# Editing a nanobody against TusB

The target was the sulfurtransferase complex subunit TusB from Methylococcales.

Target sequence: MDKRTPIMLHTFDHLPLGRTELAHTQNGDTIVLTASAIDAIKATNPDHNLITNLFQRFNLCVLYRDIEAKGVEISEIFSGVTVLDDYEFSICQEDNNCIRSWN

Starting nanobody, numbered sequentially along the chain: QVQLVESGGGLVQAGDSLRLSCAASGRTDRIYRMAWFRQAPGKEREFVAAIRSRSGSTYYADSVRGRFTISKDNAKNTVNLRMNSLKSEDTAIYYCAAYLEVLIAFNNLLSGADYWGQGTQVTVSS

Structure prediction before any mutation:
Amino acid sequence: MDKRTPIMLHTFDHLPLGRTELAHTQNGDTIVLTASAIDAIKATNPDHNLITNLFQRFNLCVLYRDIEAKGVEISEIFSGVTVLDDYEFSICQEDNNCIRSWN
Amino acid sequence: QVQLVESGGGLVQAGDSLRLSCAASGRTDRIYRMAWFRQAPGKEREFVAAIRSRSGSTYYADSVRGRFTISKDNAKNTVNLRMNSLKSEDTAIYYCAAYLEVLIAFNNLLSGADYWGQGTQVTVSS
């Protein structure tokens, strides 16, 4: 279909997301997880349903520099989450005019 | 411009392994993701596996998870699909896709592919 539909980039420092937060999202939006939210997306987290449901709706992402700072390797992250380096993230920011933080 | 060429298809027996390759040429520096799809006769093209070009992180359809492995060739702009424990339901034409956008929603991977290969036939006999 039309992939030119504007998408919004959201930054969250927590999971799970609240109902109000989800109400401001649309399928296809990008979600960048930061801070303590990174711990929730580790492959060792037994609650896979939380991440799977979000992955099916959103471009679910973390920044490489954030997981590196926490001593987390890419292989430890749930495979449905996209790990972005700084170059890739700068491109995402240029492509999205609507950025919203939920910190 | 990017061209994608799949190879490695063939006729095998159930339980066998097979390795598909997708060689990308042209302006490949802007490919951020590559994926495999497949299409059986009378069915819609369906997602199989994807890999991000820079990080190498992977994602699989549930029907192939644990049996198929997508990987990148370090020396070339080539993405491989190793298919183990093949079943008759894996019979399909396998297509390689490439993505020029850094992010595309997972549910848009089929419609959002920028380039497609011509496909390679995999036939699994019982």

All structures and binding outcomes described here were computed rather than measured.

## Round 1: tyrosine 32 to phenylalanine, isoleucine 104 to valine

Changing the binder's tyrosine 32 to phenylalanine and isoleucine 104 to valine was predicted to strengthen binding, and the pair became the baseline. In CDR1, Tyr32 had rested against the target's helical Tyr87 and Ile91. Phe32 kept both and added Glu88, perhaps because the ring settled closer without its hydroxyl. In CDR3, Val104 only grazed the target's Asn59, as isoleucine had. The contacts pointed toward position 32, but neither edit was tested alone.

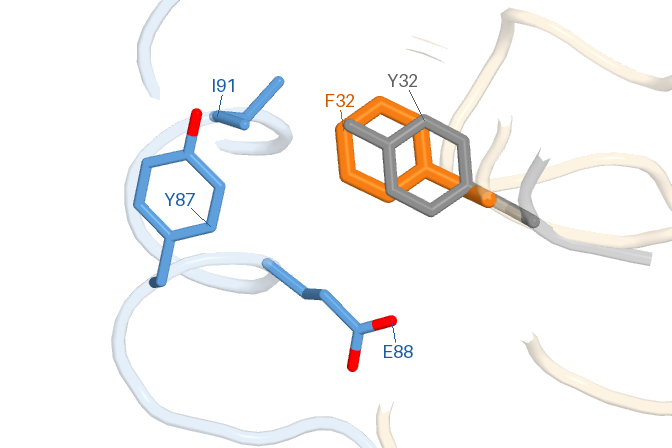
Tyrosine 32 to phenylalanine, with the old side chain in gray, the new one in orange and the target's Tyr87, Glu88 and Ile91 in blue. In every panel, a dashed line is a polar contact in that particular model; the text follows the consensus of the predictions, so the two can differ.

## Round 2: arginine 54 to phenylalanine

For arginine 54 to phenylalanine, in CDR2, the predicted effect was strongly negative. Arg54 had formed a salt bridge with the target's Asp85 while lying against Tyr87 and Glu88. The variant could not be placed reliably on the target, so its contacts were unknown. A neutral ring cannot pair with a carboxylate, which probably made it a poor fit for this acidic patch.

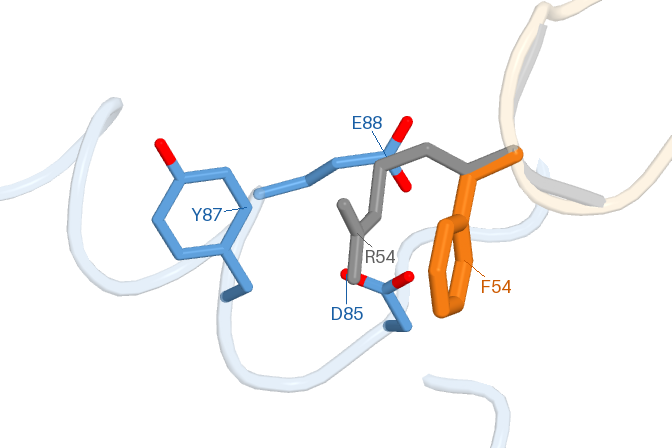
Arginine 54 to phenylalanine, overlaid on the earlier design's pose, beside the target's Asp85, Tyr87 and Glu88.

## Round 3: arginine 54 to phenylalanine, phenylalanine 106 to tryptophan

Combining arginine 54 to phenylalanine with phenylalanine 106 to tryptophan was heavily disfavored by the calculation. In the baseline, Phe106 of CDR3 met the target's Phe55. Again no dependable complex emerged, and since losing Arg54 had been enough to cause that, little could be learned about tryptophan.

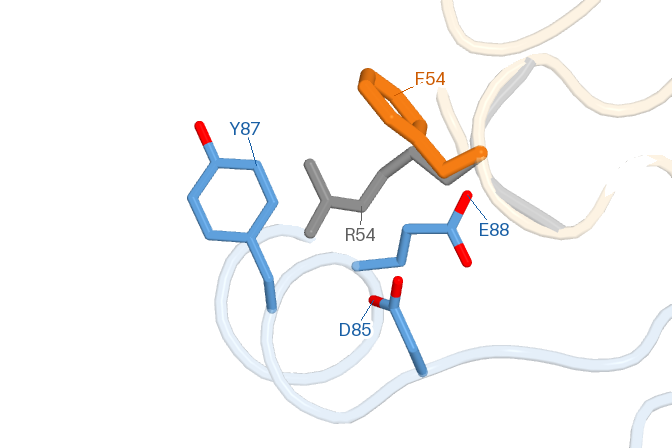
Arginine 54 to phenylalanine in the double variant, superimposed on the earlier pose, with the target's Asp85, Tyr87 and Glu88.

## Round 4: arginine 54 to lysine, tyrosine 59 to leucine

Arginine 54 to lysine, together with tyrosine 59 to leucine, was predicted to weaken binding greatly. The binder's Tyr59, in CDR2, had covered the target's Phe55, Ser79 and Gly80, and the variant had no well-defined placement. Lysine keeps the charge but lacks arginine's flat, hydrogen-bonding guanidinium group, while leucine gives up the aromatic face. Either loss could have been responsible.

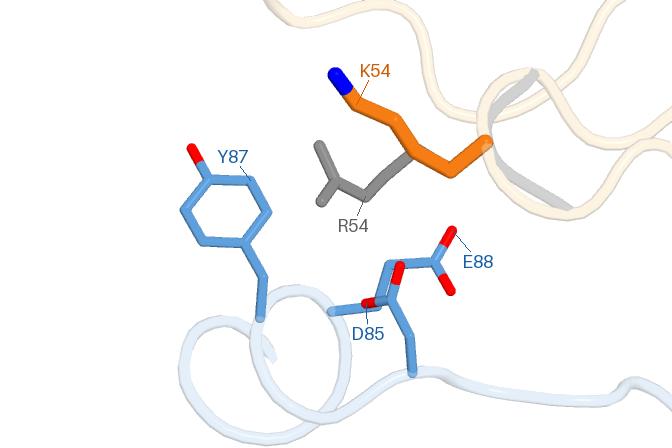
Arginine 54 to lysine, laid over the earlier pose, near the target's Asp85, Tyr87 and Glu88.

## Round 5: valine 104 to threonine

Valine 104 to threonine was predicted to be harmless but brought no gain, so valine stayed. Both residues merely brushed the target's Asn59, although the neighboring Leu103 lost its contact with the target's Leu84. Threonine has nearly the shape of valine, and its hydroxyl apparently mattered little at so peripheral a position.

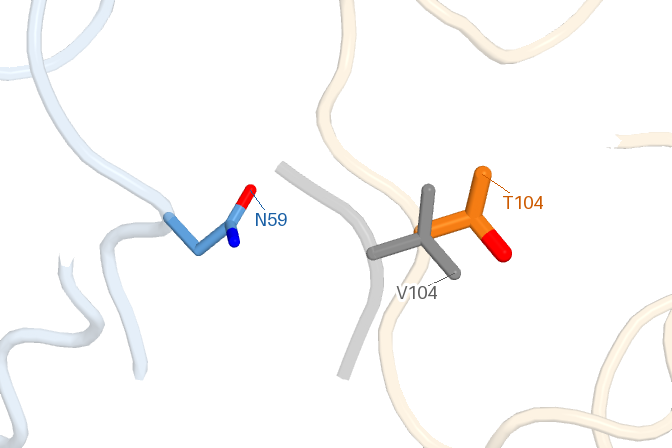
Valine 104 to threonine next to the target's Asn59.

## Round 6: arginine 52 to tyrosine, threonine 58 to aspartate

Two CDR2 edits, arginine 52 to tyrosine and threonine 58 to aspartate, had a large negative predicted effect. Arg52 had leaned on the target's Thr82 and formed a salt bridge with Glu88. Tyr52 stayed against Thr82 and hydrogen-bonded to it, but the bridge was gone, and Arg54 no longer nestled against Asp85. Asp58, like threonine, only skimmed the target's Ser79. The lost charge pair seemed the likelier cause, though an added negative charge may have contributed.

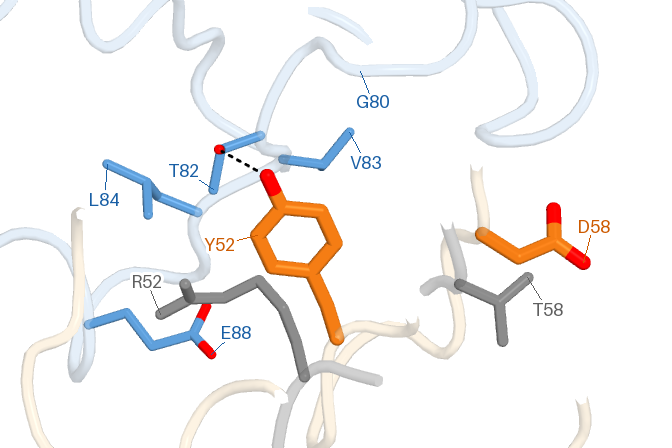
Arginine 52 to tyrosine and threonine 58 to aspartate, with the target's Gly80, Thr82, Val83, Leu84 and Glu88.

## Round 7: valine 102 to alanine

Shortening valine 102 to alanine was predicted to be harmful. This CDR3 valine had fitted against Glu88, Ile91 and Cys92 on the target's helix. Alanine made only faint contact with Leu84, Glu88 and Cys92 and no longer reached Ile91. Valine's branched methyl groups probably filled a nonpolar space that alanine left open.

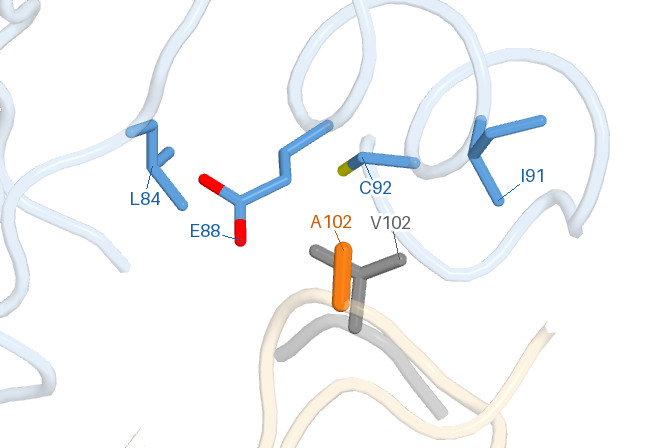
Valine 102 to alanine among the target's Leu84, Glu88, Ile91 and Cys92.

## Round 8: valine 104 to tyrosine

The calculation disfavored valine 104 to tyrosine. Where valine had hardly met the target's Asn59, Tyr104 made a backbone hydrogen bond to it. Elsewhere, however, the binder's Tyr59 and Phe106 both came away from the target's Phe55, and Leu103 left Leu84. Given that threonine was tolerated here, the bulky ring may have shifted the loop at a greater cost than one hydrogen bond could repay.

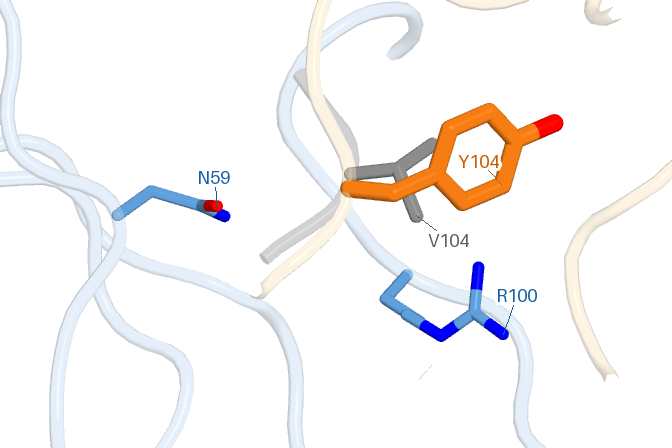
Valine 104 to tyrosine, with the target's Asn59 and Arg100.

## Round 9: arginine 52 to serine, arginine 54 to isoleucine

Replacing arginine 52 with serine and arginine 54 with isoleucine was predicted to weaken binding severely. The arginines had paired with the target's Glu88 and Asp85, respectively, and neither replacement has the charge or length to do so. The model could not settle on a complex, consistent with the earlier losses at these positions.

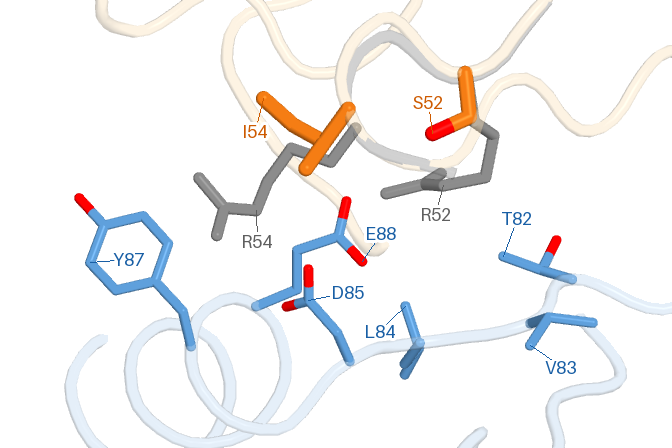
Arginine 52 to serine and arginine 54 to isoleucine, overlaid on the earlier pose, with the target's Thr82, Asp85, Tyr87 and Glu88.

## Round 10: arginine 52 to leucine, tyrosine 59 to aspartate, valine 102 and leucine 103 to phenylalanine

This round changed arginine 52 to leucine, tyrosine 59 to aspartate, and both valine 102 and leucine 103 to phenylalanine. The predicted effect was sharply negative, with no trustworthy arrangement of the two proteins. The edits removed the charge facing the target's Glu88 and the ring facing its Phe55. They also enlarged two closely fitted residues, including Leu103, which had sat against the target's Thr30, Leu84 and Cys92. Crowding was plausible, but no edit could be singled out.

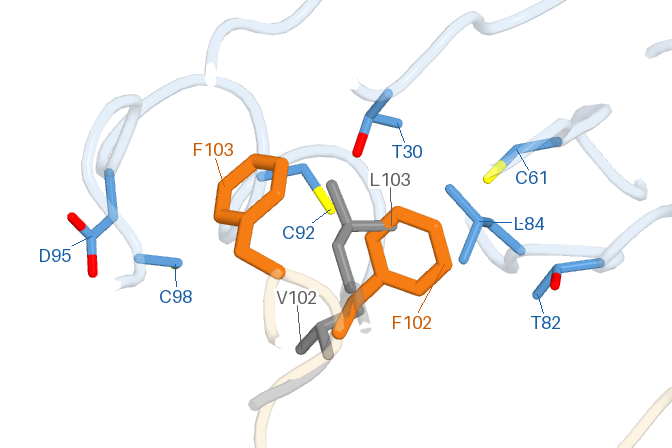
Valine 102 and leucine 103 to phenylalanine, with target residues including Thr30, Cys61, Leu84 and Cys92.

## Round 11: arginine 54 to serine

On its own, arginine 54 to serine was strongly disfavored by the calculation. Serine cannot reproduce the salt bridge to the target's Asp85 or the long contact with Tyr87 and Glu88, and the binder's placement became uncertain. That a small polar residue fared like phenylalanine suggested the problem was the absence of arginine more than the bulk of its replacement.

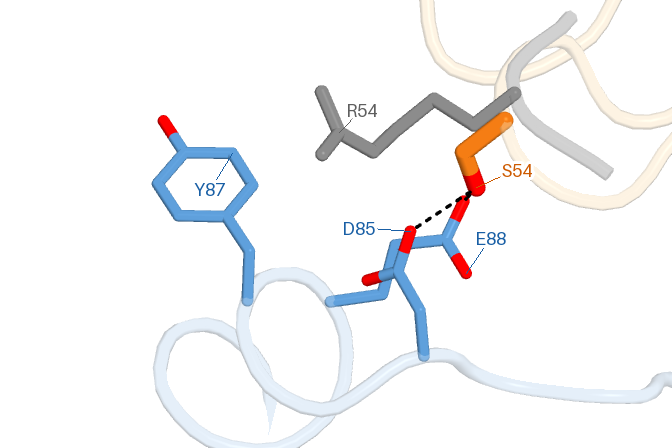
Arginine 54 to serine beside the target's Asp85, Tyr87 and Glu88.

## Round 12: tyrosine 59 to histidine

Tyrosine 59 to histidine left predicted binding essentially unchanged and was not kept. His59 preserved the contact with the target's Phe55 and traded tyrosine's packing against Ser79 and Gly80 for a hydrogen bond to the Ser79 backbone. A smaller, more polar ring therefore seemed an even exchange.

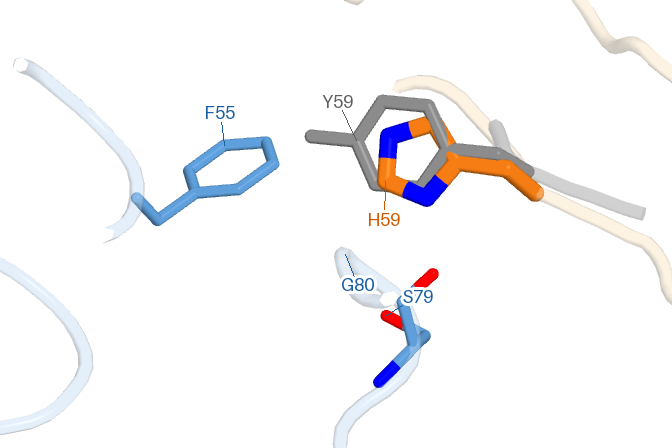
Tyrosine 59 to histidine, with the target's Phe55, Ser79 and Gly80.

## Round 13: phenylalanine 32 to tyrosine, serine 55 to asparagine, leucine 103 to histidine, phenylalanine 106 to isoleucine

Taken together, phenylalanine 32 to tyrosine, serine 55 to asparagine, leucine 103 to histidine and phenylalanine 106 to isoleucine were predicted to be very harmful. No reliable complex was obtained. Tyr32 had been compatible with the starting interface, and the binder's Ser55 had only grazed the target's Val83. Suspicion fell more on placing polar histidine by the target's Leu84 and Cys92, or on removing a ring from its Phe55, but the effects could not be separated.

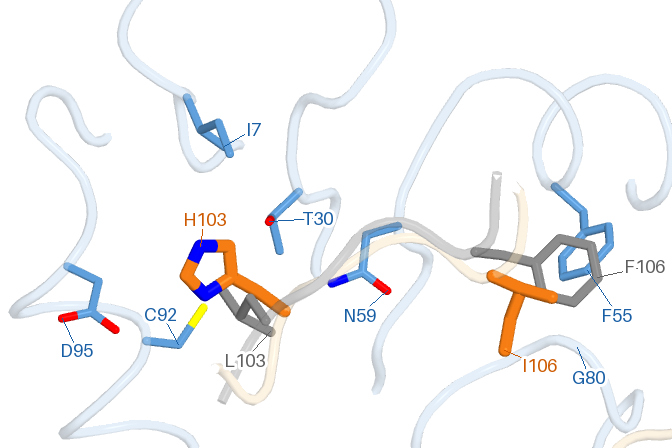
Leucine 103 to histidine and phenylalanine 106 to isoleucine, with target residues including Thr30, Phe55, Gly80 and Cys92.

## Round 14: serine 57 to threonine, phenylalanine 106 to glutamate

Serine 57 to threonine with phenylalanine 106 to glutamate was predicted to weaken binding. The binder's Ser57 had lightly touched the target's Ile74 and Val83, and Phe106 had met its Phe55. Neither replacement held a lasting contact. The binder's Tyr59 also lost the target's Phe55 and Gly80, while Leu103 moved from Leu84 to Thr82. A carboxylate probably suited this aromatic patch poorly, though the threonine may have shared the blame.

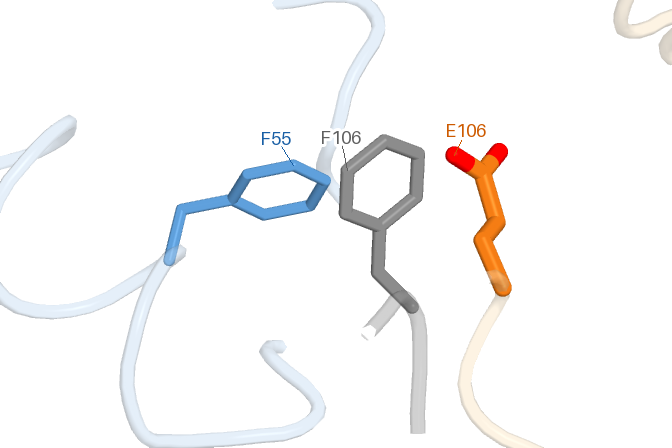
Phenylalanine 106 to glutamate near the target's Phe55.

## Round 15: serine 55 to threonine

The predicted effect of serine 55 to threonine, in CDR2, was positive, and this variant became the baseline. Serine had scarcely reached the target's Val83. Thr55 hydrogen-bonded to the Val83 backbone and sat against Val83, Leu84 and Asp85. The binder's Ser57 also closed on Val83, although Leu103 lost Leu84. The added methyl probably supplied packing while holding the hydroxyl toward the target's strand.

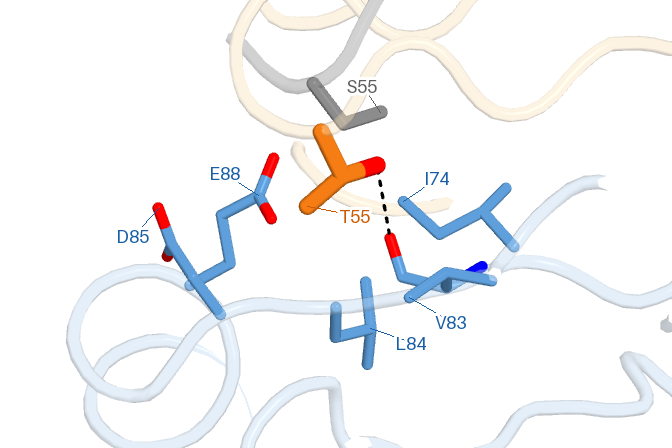
Serine 55 to threonine, with the target's Ile74, Val83, Leu84, Asp85 and Glu88.

## Round 16: glycine 112 to tyrosine

Glycine 112 to tyrosine, in CDR3, was predicted to be neutral, and the baseline stood. Glycine had made no persistent contact, and tyrosine only brushed Met1 and Asp2 at the target's N-terminus. The ring apparently found room but little to hold.

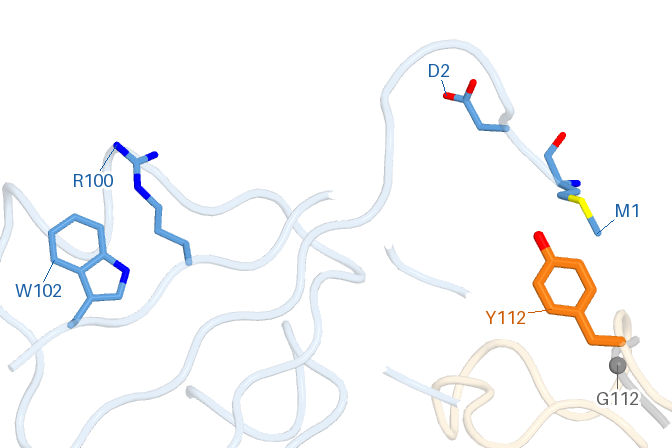
Glycine 112 to tyrosine, with the target's Met1, Asp2, Arg100 and Trp102.

## Round 17: glutamate 101 and alanine 105 to arginine, asparagine 108 to serine, glycine 112 to tyrosine

The calculation favored the CDR3 combination of glutamate 101 to arginine, alanine 105 to arginine, asparagine 108 to serine and glycine 112 to tyrosine, and all were kept. Ala105 had made only glancing contact with the target's Asn59. Arg105 lay along the target's Asn27, Gly28 and Phe58, hydrogen-bonded to the backbone of its Arg57, and made a backbone hydrogen bond to Asn59. The other edited positions had no stable contact before or after. The long reach of Arg105 was the most visible explanation, but it was never tested alone, and the overall rise in positive charge may also have helped.

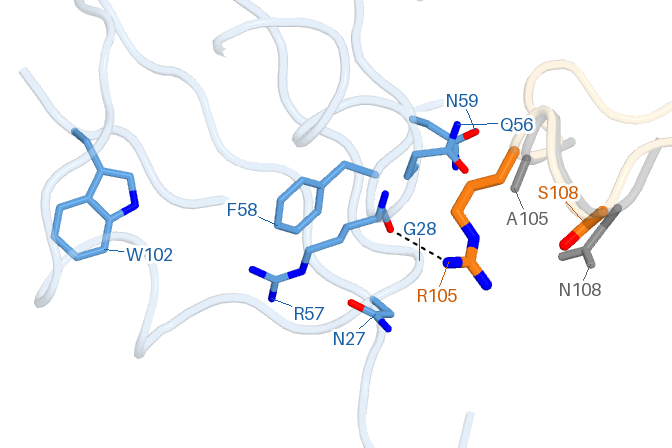
Alanine 105 to arginine and asparagine 108 to serine, with target residues including Asn27, Gly28, Arg57, Phe58 and Asn59.

## What TusB wants from a binder

The best design carried the edits of rounds 1, 15 and 17. It was predicted to bind far better than the starting nanobody, with moderate confidence in the modelled interface.

Final sequence: QVQLVESGGGLVQAGDSLRLSCAASGRTDRIFRMAWFRQAPGKEREFVAAIRSRTGSTYYADSVRGRFTISKDNAKNTVNLRMNSLKSEDTAIYYCAAYLRVLVRFNSLLSYADYWGQGTQVTVSS

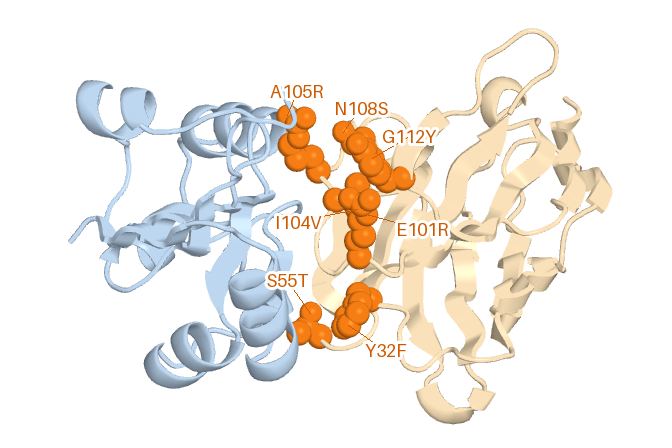
The final complex, with the target in pale blue, the binder in pale orange and side chains differing from the start as orange spheres.

Above all, the predictions favored keeping the binder's Arg54 and Arg52 opposite the target's Asp85 and Glu88. Every variant lacking either fared far worse, although only Arg54 was changed alone. Beside them, the favored design set nonpolar side chains against the target: Phe32 by Tyr87 and Ile91, Val102 by Ile91 and Cys92, and Leu103 by Thr30, Cys61 and Cys92.

The predictions also favored residues that could pack while hydrogen-bonding to the target's backbone, as Thr55 did at Val83 and Arg105 at Arg57. A ring at binder position 59, tyrosine or histidine, suited the target's Phe55, while Phe106 ended up against nearby Gly80. They argued against replacing the paired arginines, shrinking Val102, putting a large ring at 104 and, less certainly, making 106 acidic.